# Minibinder variants against a GntR family transcriptional regulator from Natribacillus halophilus

Target sequence: MLTIDARSTEPIYRQIINQIKEQVARGILKVDDKIPSVRELSSQIVVNPNTVSKAYQELEREGIIVTMRGRGTFINEYIPDEIPTKAIEHVRTQIKQIVLEGYYAGIEKEVMQDWVACYYNQLGGKS

Starting binder: GFELEELREQIEELTEIALELAEGNPEAQDEVWELVLEAGRYIDDEEKVREIRRDFIELAEELAA

Folding the sequences together gives this model.
């Protein structure tokens, strides 16, 4: 289930987006699974429905979910054939900052490499 | 275009009205939020947004009846 951290610097709608995407990538949420409505989710996590709606709109724009009027909202099988160059560059920039922070924290390169491999292995459960 | 921004503002106003009319009616509330999500899908398609605005108006009229 979703866990919202009100102390985080990350906006709540972004936390919703990221946690749903993680559950899909980990195979916890499967293609064609029905997810809670905006109303249901906002009640479950005690968040303004507009915040949930904003998160769901973004997820639908990215192709992660699809809403079917009168039937609900479902996990979509969509995997973009053309990954946006901007998204790839954003990830690269984030990794650059993480490596710099790790360097000054004394984290060895091999440790960071092992962490990356571990986290990718956690995401391999989507069947 | 400029008309698209006005349409989106009207949809926001219709959303508030429809949610008030749907108070105590979870199924109707879900329909309203589903229309909001659909409107967000066609953010740059004026004709689709106009169709969705009509659907909002029809829903609000049904709830008011």
């Amino acid at each position: 289930m979703l866990t919202i951290d009100a102390r985080s610097t990350e906006p709540i709608y972004r936390q919703i987006i990221n946690q749903i995407k993680e559950q899909v990538a980990r195979g916890i949420l499967k293609v064609d699974d029905k997810i809670p409505s905006v109303r249901e989710l906002s009640s479950q996590i005690v968040v303004n429905p507009n915040t949930v709606s904003k998160a769901y709109q973004e997820l639908e724009r990215e192709g992660i979910i699809v809403t079917m009027r009168g039937r609900g909202t479902f996990i979509n099988e969509y995997i973009p054939d053309e990954i946006p160059t901007k998204a790839i560059e954003h990830v690269r920039t984030q990794i650059k900052q993480i490596v710099l922070e790790g360097y000054y924290a004394g984290i060895e390169k091999e440790v960071m490499q092992d962490w990356v491999a571990c986290y990718y292995n956690q995401l391999g459960g989507k069947s | 275009g400029f008309e698209l921004e006005e349409l989106r503002e009207q949809i926001e106003e219709l959303t508030e009205i429809a949610l008030e009319l749907a108070e105590g009616n979870p199924e109707a509330q879900d329909e309203v939020w589903e229309l909001v999500l659909e409107a967000g899908r066609y953010i740059d398609d004026e004709e689709k947004v106009r169709e969705i605005r009509r659907d909002f108006i029809e829903l609000a009229e049904e709830l008011a009846a």

All structures and changes in binding described here are computational predictions, and none comes from a laboratory measurement.

## Step 1: W33F

Trp33, on the binder's second helix, rests against the target's Val38, Pro49, Asn50 and Ser53. With phenylalanine in its place, predicted affinity falls, so the starting design remains the baseline. The smaller ring misses Asn50, which may be costly in this background.

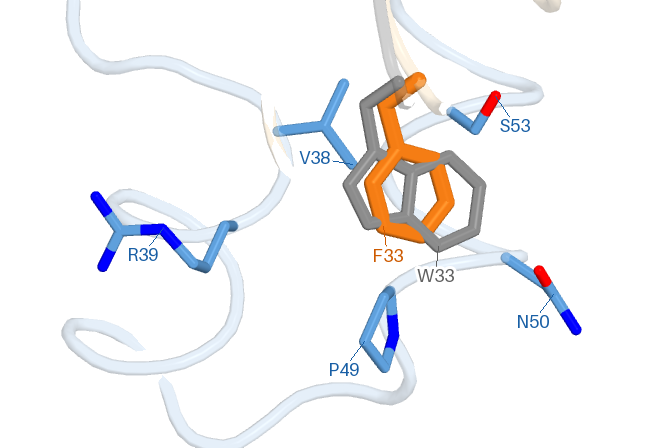
W33F beside target Val38, Arg39, Pro49, Asn50 and Ser53, with the old side chain gray, the new one orange and target residues blue. Throughout, dashed lines are the polar contacts of just the one model drawn; a bond that most other predictions lack is treated as absent in the text.

## Step 2: E9A, P26K, G40A

Binder Glu9, on the first helix, has no lasting target contact. On the second, Pro26 meets target Arg39 through packing and a backbone hydrogen bond, while Gly40 grazes target Gln57. The combination is predicted to destabilize the complex greatly and is discarded. No reliable binding geometry emerges, leaving the cause unclear.

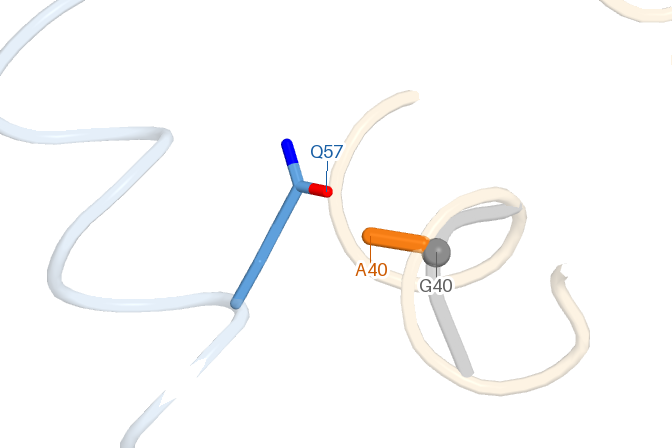
G40A near target Gln57, superposed on the baseline pose.

## Step 3: F2S, W33F, G40A

Binder Phe2, on the first helix, makes no steady target contact; Trp33 and Gly40 sit as before. This variant ranks better and becomes the baseline.

Phe33 again misses target Asn50, and binder Pro26 loses its hydrogen bond. However, the binder's Ala40 and Val36 now pack against target Gln57, Arg41 against target Glu60, and Ile43 against target Arg61. Alanine plausibly adds surface and firms the helix, although its effect is not isolated.

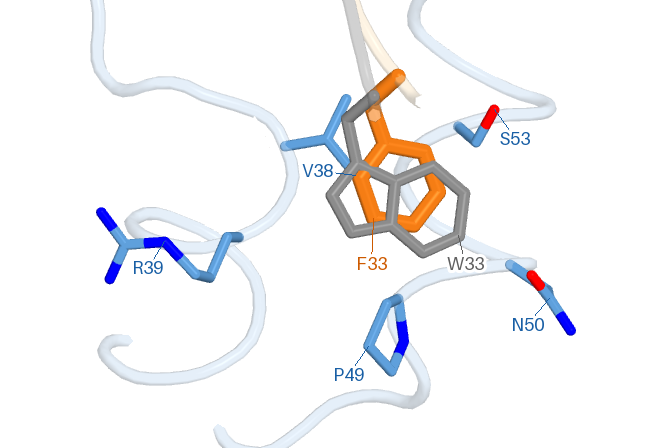
W33F with target Val38, Arg39, Pro49, Asn50 and Ser53.

## Step 4: F33Y, E38F, D55Y

Binder Phe33 covers target Val38, Pro49 and Ser53. Binder Glu38 and Asp55, the latter on the third helix, both form salt bridges with target Arg69. Together the replacements are predicted to be harmful and are not kept.

Tyr33 adds a hydrogen bond to target Asn50, Phe38 lies against Arg69, and Tyr55 hardly reaches it. Removing both acidic partners of this arginine probably outweighs the gains.

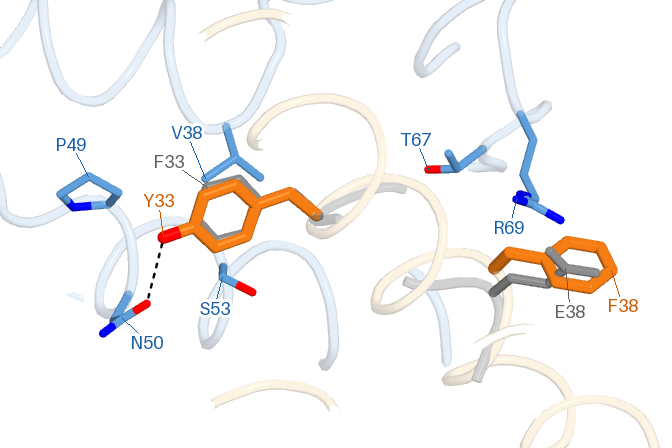
F33Y and E38F with target Val38, Pro49, Asn50, Ser53, Thr67 and Arg69.

## Step 5: F33Y

Here only binder Phe33, on the target's Val38, Pro49 and Ser53, is replaced. Predicted affinity is essentially unchanged, and phenylalanine stays. Tyrosine preserves the packing and hydrogen-bonds to target Asn50 without evident benefit. The previous loss therefore probably involves binder position 38, 55 or both.

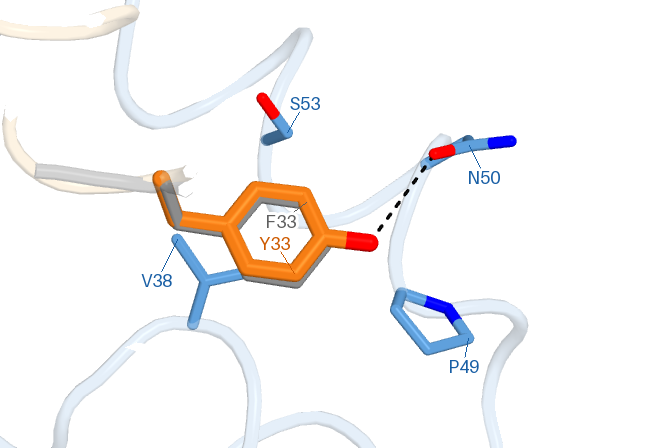
F33Y with target Val38, Pro49, Asn50 and Ser53.

## Step 6: R50N

Binder Arg50, on the third helix, has no persistent contact with the target. Asparagine here is predicted to stabilize the complex and joins the baseline. It makes no steady contact either, so the interface offers no direct explanation.

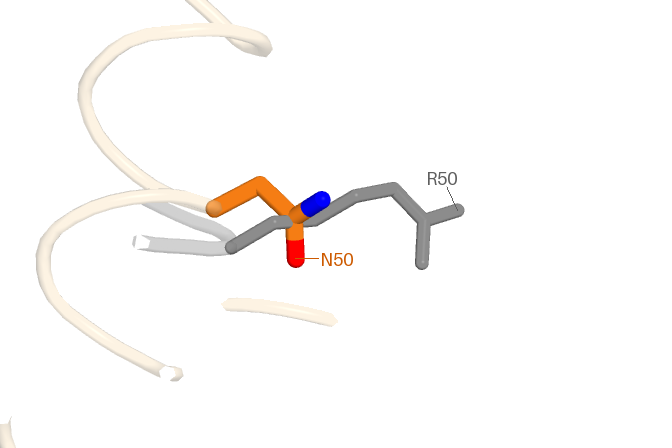
R50N, with no target residue near enough to show.

## Step 7: D30T, F33I, L37V

On the binder's second helix, Asp30 pairs with target Arg39, Phe33 covers the Val38 patch, and Leu37 packs against target Tyr56, Gln57 and Thr67. The variant ranks far worse and is dropped.

It cannot be placed confidently on the target. All the new residues are β-branched and suit a helix less well, so weaker helicity may compound the loss of charge and nonpolar surface.

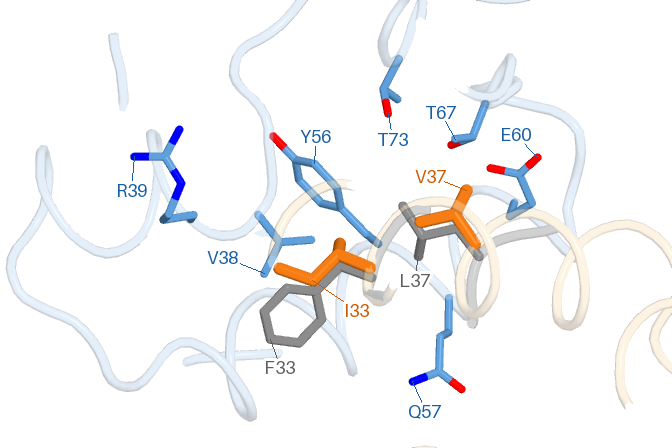
L37V and F33I on the baseline pose, with target Val38, Arg39, Tyr56, Gln57, Glu60, Thr67 and Thr73.

## Step 8: F33W, A39F, I43K

Binder Phe33 occupies its usual patch, nearby Ala39 has no steady target contact, and Ile43, in a binder loop, leans on target Arg61. Predicted affinity falls sharply, and the baseline stands.

The binding arrangement becomes uncertain. Since the starting design accommodates tryptophan, likelier causes are lysine repelling Arg61 or Phe39 crowding the binder's fold.

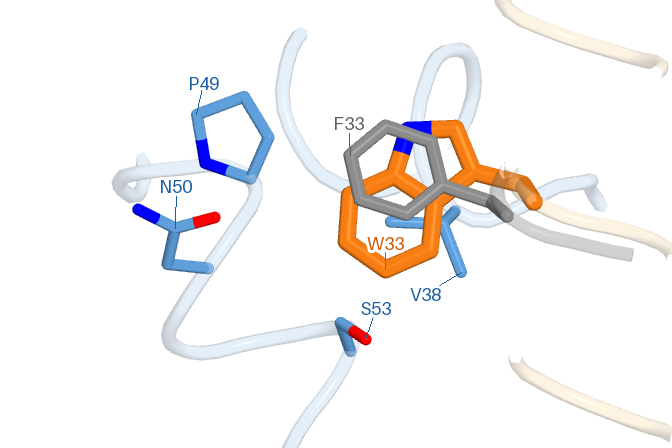
F33W on the baseline pose, with target Val38, Pro49, Asn50 and Ser53.

## Step 9: E9A, P26K, E38M

Binder Glu9 lacks a lasting target contact, Pro26 rests on target Arg39, and Glu38 pairs with target Arg69. The set is predicted to be helpful and is carried forward.

Met38 packs against target Thr67 and Arg69. Binder Glu31 gains a salt bridge to Arg69, Asp55 retains its own, and Glu34 adds a hydrogen bond to the backbone of target Gly72. Methionine may thus add packing while other acids balance the charge. Ala9 makes no steady contact, and Lys26 lies against Arg39 despite their like charges. E9A and P26K also appeared in step 2, so their effect seems to depend on context.

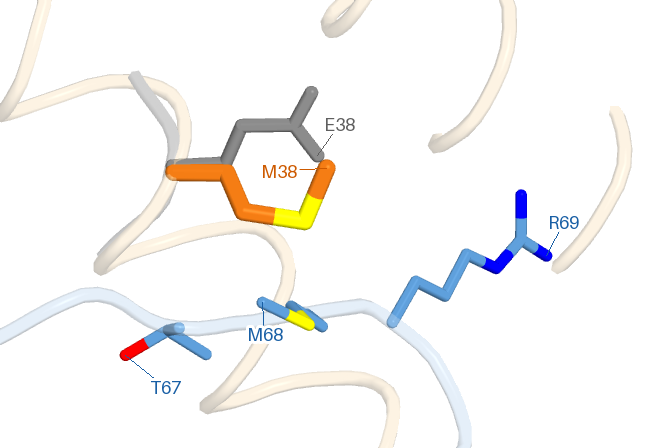
E38M with target Thr67, Met68 and Arg69.

## Step 10: K26L, L37S, L59A

Binder Lys26 adjoins target Arg39, Leu37 contacts target Tyr56, Gln57 and Thr67, and Leu59, on the third helix, brushes target Arg69. These replacements are predicted to destabilize the complex severely and are rejected.

No dependable pose results. Serine probably leaves the leucine's site underfilled, though Ala59 could also loosen the binder's core.

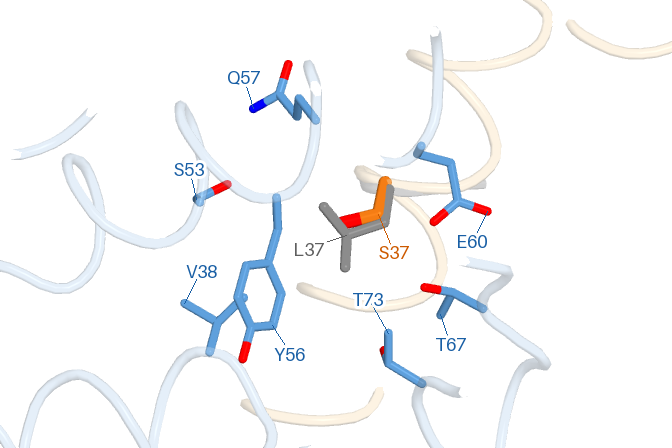
L37S on the baseline pose, with target Val38, Ser53, Tyr56, Gln57, Glu60, Thr67 and Thr73.

## Step 11: D30W

Binder Asp30 hydrogen-bonds to target Ser37 and forms a salt bridge with Arg39. With tryptophan, predicted affinity drops steeply, so aspartate stays. This replacement alone leaves the docking uncertain, probably because a bulky neutral ring cannot substitute for a compact carboxylate at this polar site.

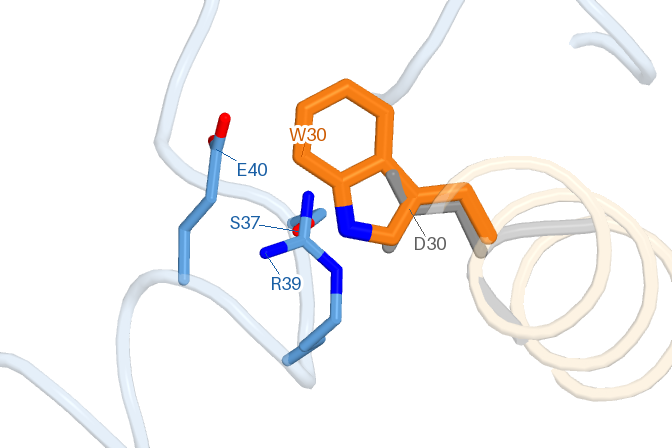
D30W on the baseline pose, with target Ser37, Arg39 and Glu40.

## Step 12: E13A

Binder Glu13, on the first helix, has no steady target partner. Alanine is predicted to be harmless but brings no clear gain and is not adopted. It also stays off the interface, consistent with a tolerant position.

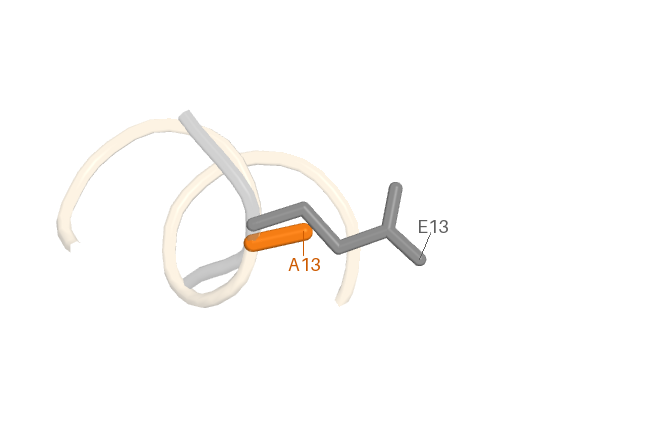
E13A, with no target residue within drawing range.

## Step 13: I17R, I43R, E62R

Binder Ile43 packs against target Arg61, whereas Ile17 (first helix) and Glu62 (third helix) make no lasting target contact. The variant ranks much worse and is set aside.

Its placement is unreliable. As in step 8, a positive residue is introduced next to Arg61, suggesting repulsion, but Arg17 might also disturb the fold.

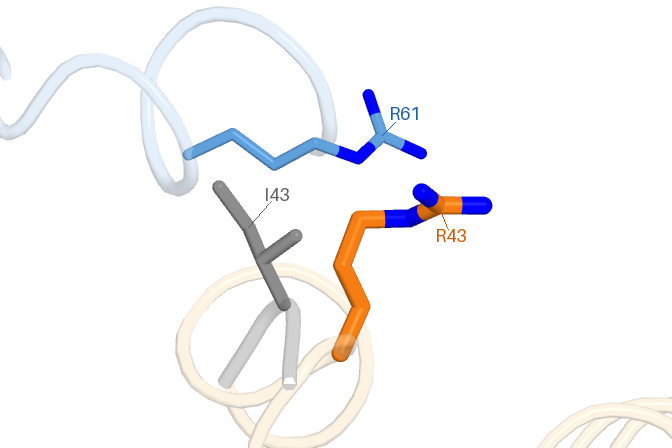
I43R on the baseline pose, near target Arg61.

## Step 14: D30L, L35Y, D55E

Binder Asp30 engages target Ser37 and Arg39, while Leu35 packs against target Arg69 and Asp55 pairs with it. The combination is predicted to be very harmful and is not retained.

No convincing complex is obtained. Losing Asp30 may suffice, given step 11, though the other replacements could contribute.

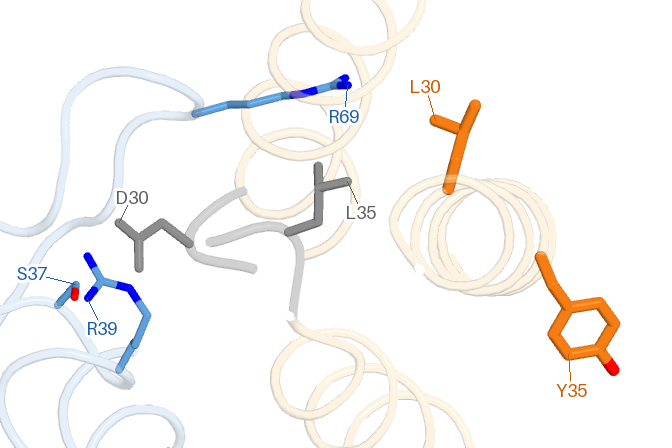
D30L and L35Y on the baseline pose, with target Ser37, Arg39 and Arg69.

## Step 15: E34A, L35F, L37E

Binder Glu34 lies against target Thr67 and Arg69 and hydrogen-bonds to the backbone of Gly70 and Gly72. Binder Leu35 touches Arg69, and Leu37 fills the site beside target Tyr56. Predicted affinity falls a long way, leaving the baseline unchanged.

The pose is again unresolved. Alanine cannot make those side-chain hydrogen bonds, and Glu37 would put a charge where leucine packs; either could explain the loss.

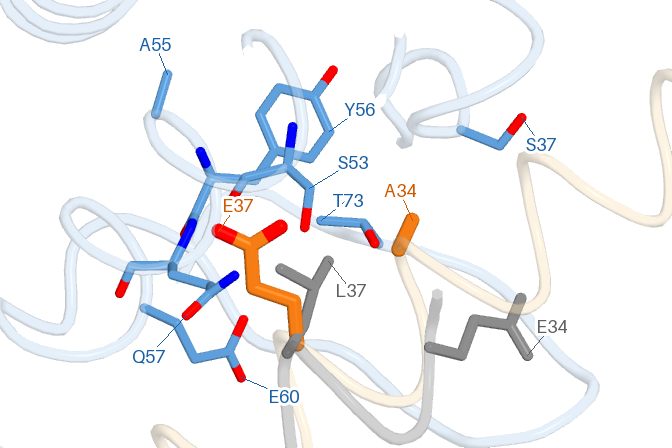
L37E and E34A on the baseline pose, with target Ser37, Ser53, Ala55, Tyr56, Gln57, Glu60 and Thr73.

## Step 16: R53K

Binder Arg53, on the third helix, has no sustained target contact. The lysine variant ranks about the same, and arginine is retained. Lysine conserves the charge and likewise stays off the target, which probably explains the indifference.

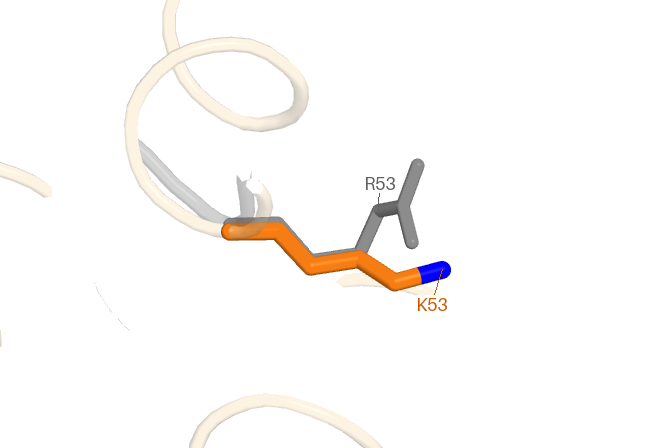
R53K, with no target residue close enough to draw.

## Step 17: R41Q

Binder Arg41 forms a salt bridge with target Glu60 and hydrogen-bonds to the backbone of Thr67. Glutamine is predicted to destabilize the complex and is not kept.

It only skims target Glu60 and Val66, and binder Glu34 loses its bond to target Gly72. Arginine's charge and reach both appear useful.

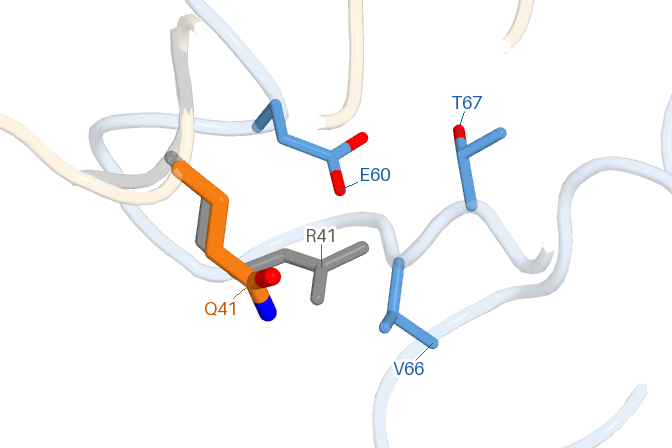
R41Q with target Glu60, Val66 and Thr67.

## Step 18: K26R, E34D, R41W

Binder Lys26 sits by target Arg39, Glu34 holds the target's Gly70 loop, and Arg41 links target Glu60 and Thr67. This variant ranks far worse and is discarded.

The binder docks differently: Arg26 has no steady contact, Asp34 meets target Val38 and Ser53, and Trp41 lies on target Asn50. Shortening one polar anchor while removing another may release the original pose.

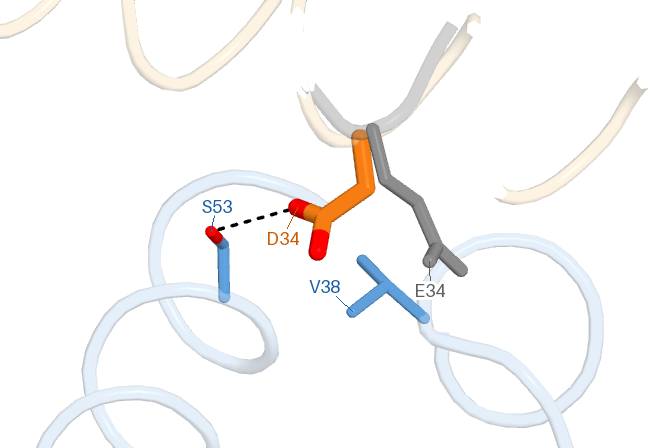
E34D with target Val38 and Ser53, the baseline binder superposed on the new pose.

## The final design

The best design is the baseline from step 9, carrying F2S, E9A, P26K, W33F, E38M, G40A and R50N. It ranks far better than the start and has a confidently predicted interface.

Final binder: GSELEELRAQIEELTEIALELAEGNKEAQDEVFELVLMAARYIDDEEKVNEIRRDFIELAEELAA

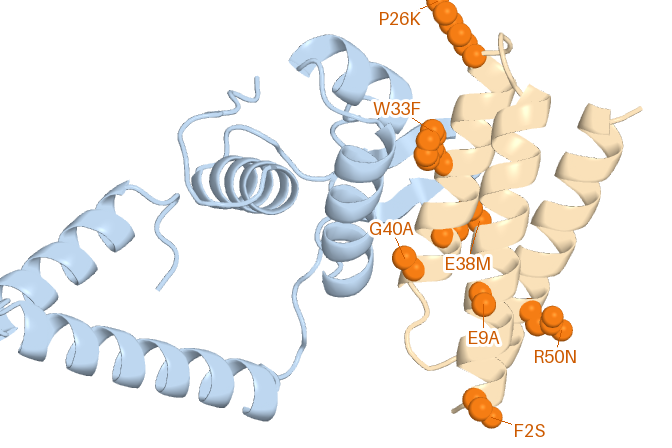
The final complex, with the target pale blue, the binder pale orange and side chains that differ from the start as orange spheres.

## What the predictions favor

The binder's second helix carries most of the interface. The predictions favor aspartate at binder position 30, facing target Ser37 and Arg39, and arginine at 41, reaching target Glu60 and the Thr67 backbone. Single replacements support both. Phenylalanine and tyrosine serve about equally at 33, over target Val38, Pro49 and Ser53.

Evidence from combined replacements favors binder Leu37 against target Tyr56, Glu34 at the target's Gly70 loop, Ala40 beside target Gln57 and nonpolar Ile43 against target Arg61. Target Arg69 appears to suit a mixture of flexible nonpolar packing, from binder Leu35 and Met38, and negative charge, from binder Glu31 and Asp55.

The predictions argue against losing the charge at binder position 30 or 41. Less directly, they disfavor smaller or charged residues at 37, shorter ones at 34, positive ones at 43, and depriving target Arg69 of its acidic partners.